# Reshaping a nanobody against an Hsp90 activator homologue

The surface this nanobody covers is mostly a short stretch of strand and its flanking loops, with a helix at one edge. It mixes acidic and polar side chains with small nonpolar patches. It belongs to the Activator of Hsp90 ATPase homologue 1/2-like C-terminal domain-containing protein from Actinomycetota.

Target sequence: MTVGRSKDAGWMIGVSETVASPVATVWDFMLSQDGLATWLGGDVTLQPEKGAPYETADGTTGEVRGFREHDRVRLTWRPKDRAHESTIQFTVSAKGNKGDKTTLRFHQERLTGPEEREAQRVHWRGVLDTIVHKLGNRD

Starting nanobody: QVQLVESGGGLVQAGGSLRLSCAASGFTISGKFLAWYRQAPGKEREWVAAILPRSGATKYADSVKGRFTISRDNAKNTVYLQMNSLKPEDTAVYYCYVYLGVDYWGQGTQVTVSA

Computed backbone of the complex, before any changes:
Amino acid sequence: MTVGRSKDAGWMIGVSETVASPVATVWDFMLSQDGLATWLGGDVTLQPEKGAPYETADGTTGEVRGFREHDRVRLTWRPKDRAHESTIQFTVSAKGNKGDKTTLRFHQERLTGPEEREAQRVHWRGVLDTIVHKLGNRD
Amino acid sequence: QVQLVESGGGLVQAGGSLRLSCAASGFTISGKFLAWYRQAPGKEREWVAAILPRSGATKYADSVKGRFTISRDNAKNTVYLQMNSLKPEDTAVYYCYVYLGVDYWGQGTQVTVSA
């Protein structure tokens, strides 16, 4: 993982994992109720229109900034008790040429410093591990 | 049975006002994500306004900020869209929307703004 600061994006972090499922399967899970509850928060849906707002059951708010089916979702993101908003994104991409594996990646930018970056890396790694576990149990 | 029924559309001259209503039945609107969308002929549906379920905050697309106001009357179980300073580009079918674990859409009401 590349650690550092971009002038336009502030501090950033990324985590990824290979999932033994096709892209469409991983994508559908990420936008399902169970998936959304895992990585974003409960009782929420995302509409693909740029600028459309969201609010989760636990008070996380933001707006859709990008939505490309079977590719990526990009959101502004502010949990209820956080002082500032950041930008999060997940991407799905095919791994290999057999159509049976997907790289799922989370990326977060506009973090304020190295302490927040490390805390968020731990957070998103935990989220990612949970998602991989849930997808592995769908057999 | 969940239903959303829009009304209040019509023909109006540019600069005029309309108030759309969305009568909800089969659920209570309090505490729900409520929104208005619109779709002009040949264009993709776009989000117009929303009320967030927890905070009650209202949000607006840039194209309508300052001109449109979303509101609700919980006693009447009705969501409103007050549209002021209407422009020809506001011409569209307007749809009421609610999220109740799945998406529900109304049938739409036509708004036509003449020059």

Every structure here, and every gain, loss or neutral effect, is estimated by computation rather than measured. Numbering is sequential along each chain, not by an antibody scheme. Each step makes one replacement in the running best nanobody and is compared with it.

## Step 1: L52A

Problem: L52, in the binding loop CDR2, rests against target P53 and E55. What happens with alanine?

Solution: Predicted binding is much weaker, and no reliable binding arrangement emerges. Alanine is probably too short to cover this patch.

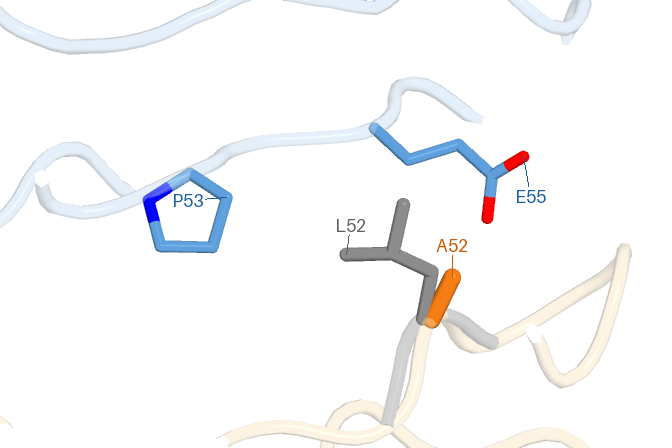
L52A laid onto the earlier pose, with the old side chain gray, the new one orange, and target P53 and E55 blue. Dashes in these pictures mark polar contacts in a single prediction; only those that persist from model to model count as bonds in the text.

## Step 2: F33H

Problem: F33 in CDR1 lies against target P53. How does a smaller, more polar ring fare?

Solution: Histidine is predicted to strengthen binding and joins the running best. It only grazes target T45 and P53, while binder Y97 now nestles against target Q47. The benefit may come from neighbors settling differently.

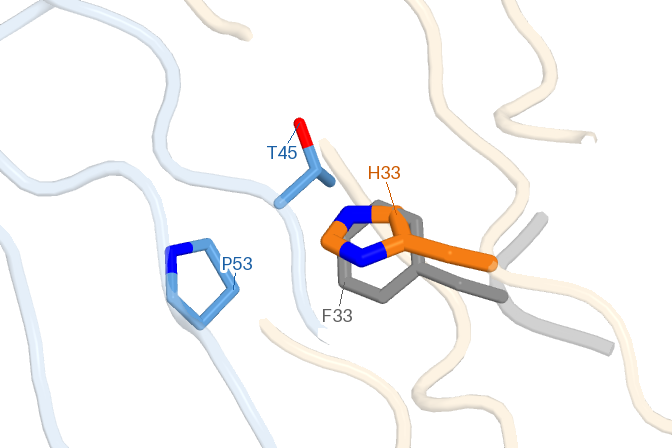
F33H beside target T45 and P53.

## Step 3: Y99I

Problem: Y99 in CDR3 hydrogen-bonds to target Q33 and covers V44 and T45. What does isoleucine do here?

Solution: The variant is inferior by the score. Only the T45 contact survives, suggesting that a short, branched side chain cannot span this patch as a ring does.

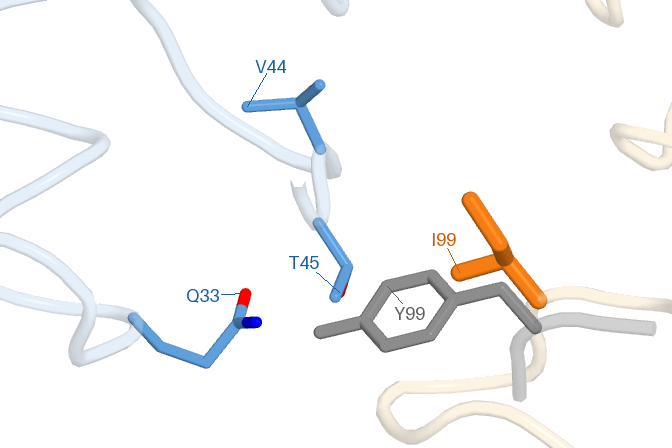
Y99I with target Q33, V44 and T45.

## Step 4: D103P

Problem: In the running best, CDR3's D103 hydrogen-bonds to target Q47. What follows from placing proline there?

Solution: The replacement is predicted to weaken binding sharply, leaving the nanobody's placement uncertain. Proline's side chain cannot hydrogen-bond, and its ring may distort the loop's base.

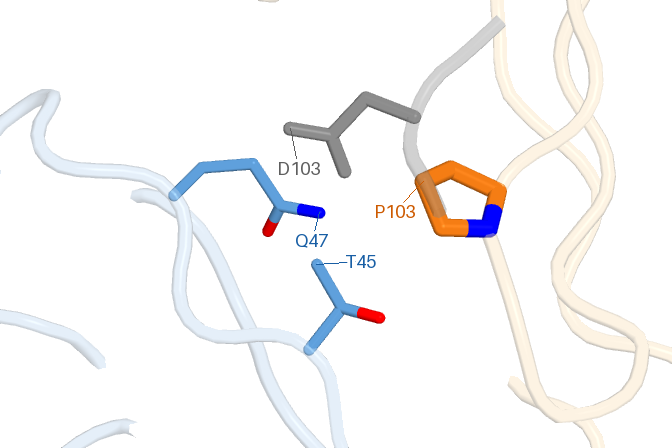
D103P near target T45 and Q47.

## Step 5: Y99W

Problem: Binder Y99 reaches target Q33 with its hydroxyl and lies over V44 and T45. How does tryptophan compare?

Solution: Predicted binding is much stronger, and W99 is carried forward. It gives up the hydrogen bond but presses against all three residues, so its broader ring system plausibly covers the patch better.

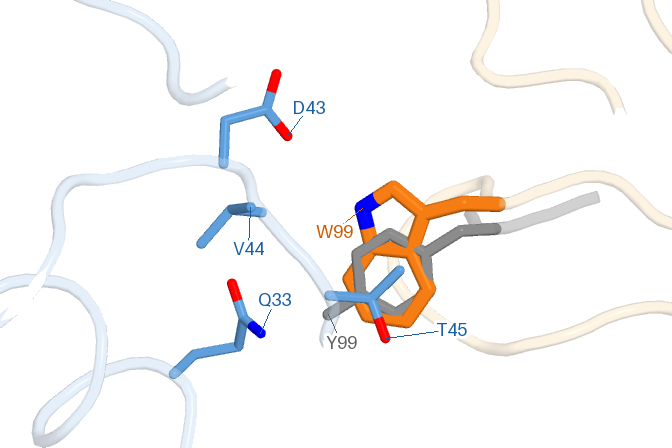
Y99W among target Q33, D43, V44 and T45.

## Step 6: S55G

Problem: S55 in CDR2 hydrogen-bonds to target E55 through both backbone and side chain. What if it becomes glycine?

Solution: This design is far inferior by the score. G55 scarcely meets E55, and losing both bonds probably outweighs new ones from binder W99 to target D43 and binder D103 to target T45.

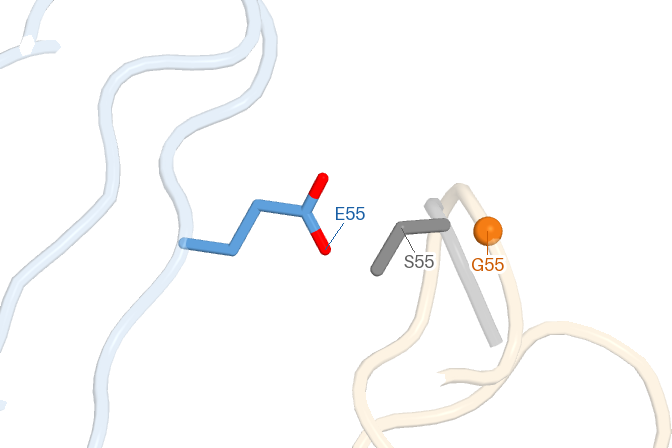
S55G next to target E55.

## Step 7: L52G

Problem: Binder L52 covers target P53 and E55. What does removing its side chain do?

Solution: Glycine is predicted to weaken binding greatly, and the complex cannot be placed with confidence. As with alanine, lost nonpolar contact is a likely cause.

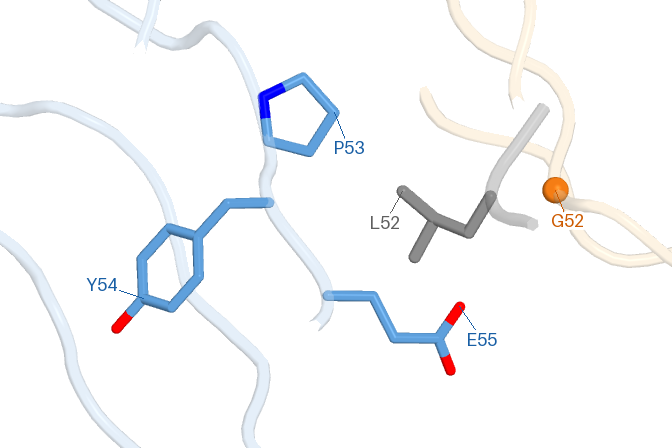
L52G laid onto the earlier pose, with target P53, Y54 and E55.

## Step 8: S55H

Problem: Binder S55 hydrogen-bonds to target E55. How does histidine, another potential donor, behave?

Solution: Predicted binding is weaker. H55 merely brushes E55, with neither bond retained. Serine's small hydroxyl seems to meet the acidic side chain in a geometry the ring cannot reproduce.

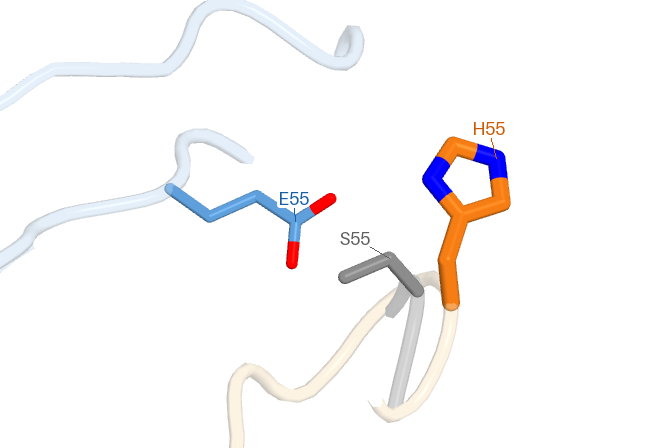
S55H beside target E55.

## Step 9: L100D

Problem: L100 in CDR3 has no lasting contact with the target. Does an aspartate there matter?

Solution: The variant is superior by the score and becomes the running best. D100 makes no steady contact either, so contacts do not explain the gain. An effect on loop shape is one possibility.

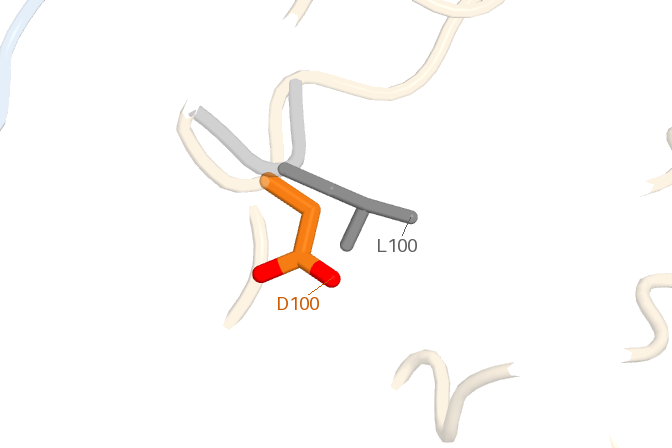
L100D, with no target residue close enough to draw.

## Step 10: P53G

Problem: The binder's own P53, in CDR2, leans on target E55. What does glycine change?

Solution: It is predicted to weaken binding. G53 hardly reaches E55, although binder H33 now sits against target P53. Proline probably supplies both contact surface and loop stiffness.

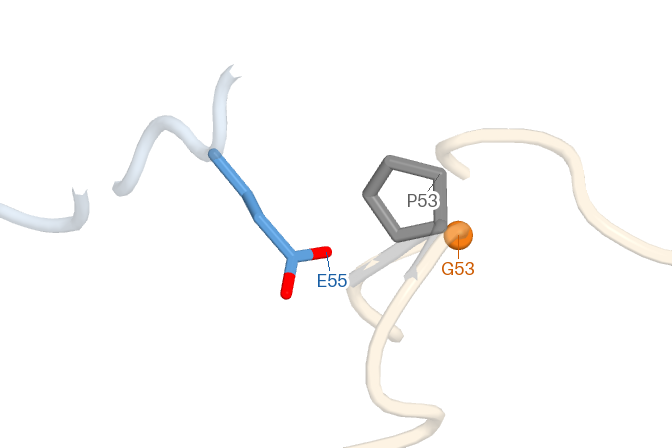
Binder P53G near target E55.

## Step 11: Y97R

Problem: Y97 in CDR3 lies against target Q47 and hydrogen-bonds to it. How does arginine fare?

Solution: Predicted binding is far weaker, with no dependable model of the complex. Despite the acidic surface nearby, a flexible, positive side chain apparently cannot substitute for tyrosine's ring and hydroxyl.

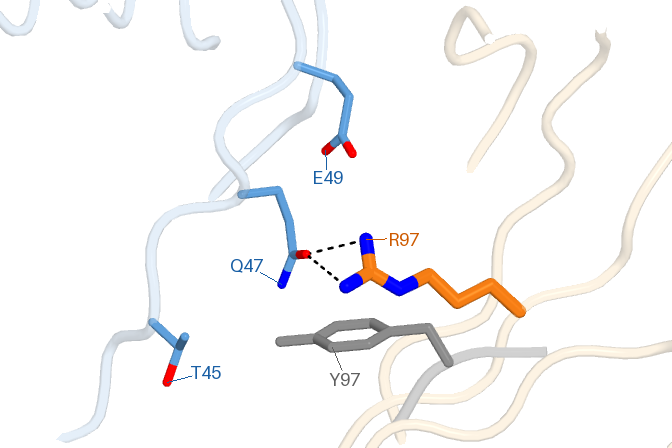
Y97R with target T45, Q47 and E49.

## Step 12: L52P

Problem: Binder L52 touches target P53 and E55. What happens with proline, which is also nonpolar?

Solution: By the score, it is greatly inferior. P52 keeps the E55 contact but loses target P53, and binder R54 loses its hydrogen bond to the backbone of target A57. Shorter reach and a shifted loop may both contribute.

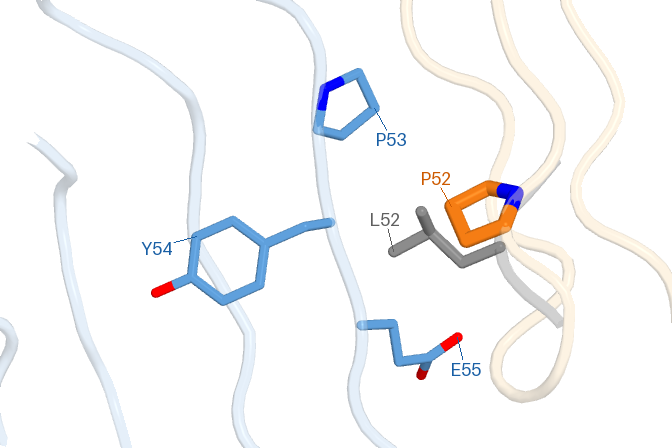
L52P facing target P53, Y54 and E55.

## Step 13: R54L

Problem: R54 in CDR2 forms a salt bridge with target D43, and both touches and hydrogen-bonds to E55 and A57. What does leucine do?

Solution: Predicted binding is about the same, and R54 stays. Leucine retains only the contact and backbone hydrogen bond with E55, suggesting that arginine's other interactions add little net benefit.

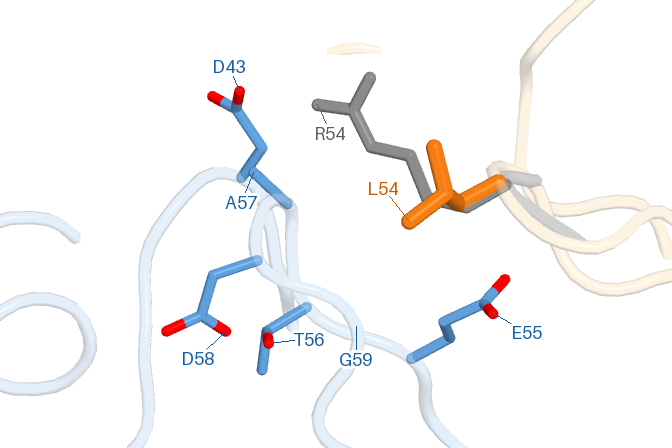
R54L with target D43, E55, A57 and neighboring residues.

## Step 14: W99Y

Problem: Binder W99 spreads over target Q33, V44 and T45. How does tyrosine compare now that D100 is next to it?

Solution: The two are roughly level by the score, so W99 remains. Tyrosine recovers its Q33 hydrogen bond and touches V44 and T45, while binder G101 adds a backbone hydrogen bond to Q33. That addition may explain why the large gap of step 5 disappears in this sequence context.

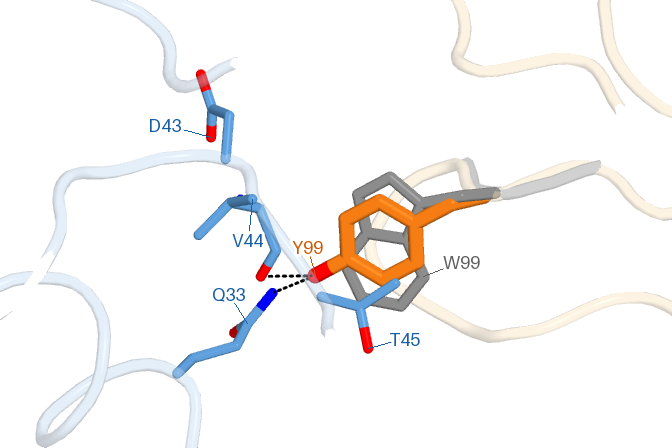
W99Y among target Q33, D43, V44 and T45.

## Step 15: D103N

Problem: Binder D103 hydrogen-bonds to target Q47. What happens with its neutral counterpart, asparagine?

Solution: Predicted binding is essentially unchanged, and D103 is retained. Asparagine also bonds to Q47, so the charge appears dispensable.

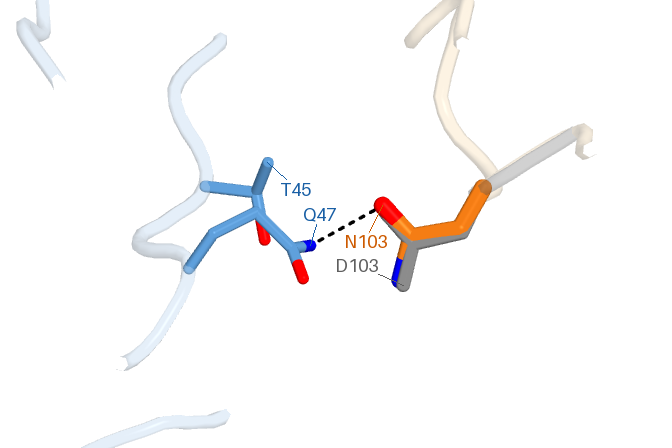
D103N near target T45 and Q47.

## The design with F33H, Y99W and L100D

The overall best carries these three replacements, and its predicted binding is much stronger than the starting nanobody's.

Final sequence: QVQLVESGGGLVQAGGSLRLSCAASGFTISGKHLAWYRQAPGKEREWVAAILPRSGATKYADSVKGRFTISRDNAKNTVYLQMNSLKPEDTAVYYCYVWDGVDYWGQGTQVTVSA

Its interface is modelled with confidence and includes framework residues that no step alters. Binder Y37 meets target Q47 and E49, binder R45 forms a salt bridge with target E49, and binder W47 covers target G51, A52 and P53.

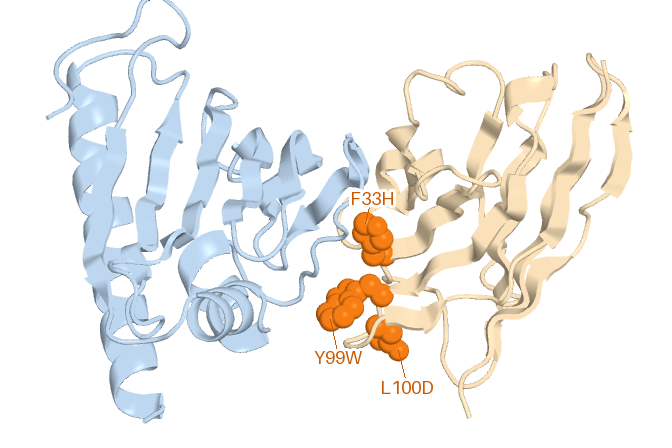
The final complex, with the target pale blue, the binder pale orange, and the F33H, Y99W and L100D side chains as orange spheres.

## What this target wants from a binder

Along the target strand bearing P53 and E55, the predictions favor a closely fitted CDR2: leucine's nonpolar bulk at 52, rigid proline at 53 and serine's small hydroxyl at 55. Binder position 54 accepts arginine or leucine, both of which keep the backbone hydrogen bond.

In CDR3, they favor tyrosine at 97 and a hydrogen-bonding aspartate or asparagine at 103, both facing target Q47. Binder position 99 suits an aromatic ring spanning target Q33, V44 and T45, with tyrosine matching tryptophan once D100 is present. Histidine at binder position 33 and aspartate at 100 are preferred despite little direct contact.

The predictions argue against shortening binder L52, glycine at 53 or 55, histidine at 55, arginine at 97, isoleucine at 99 and proline at 103.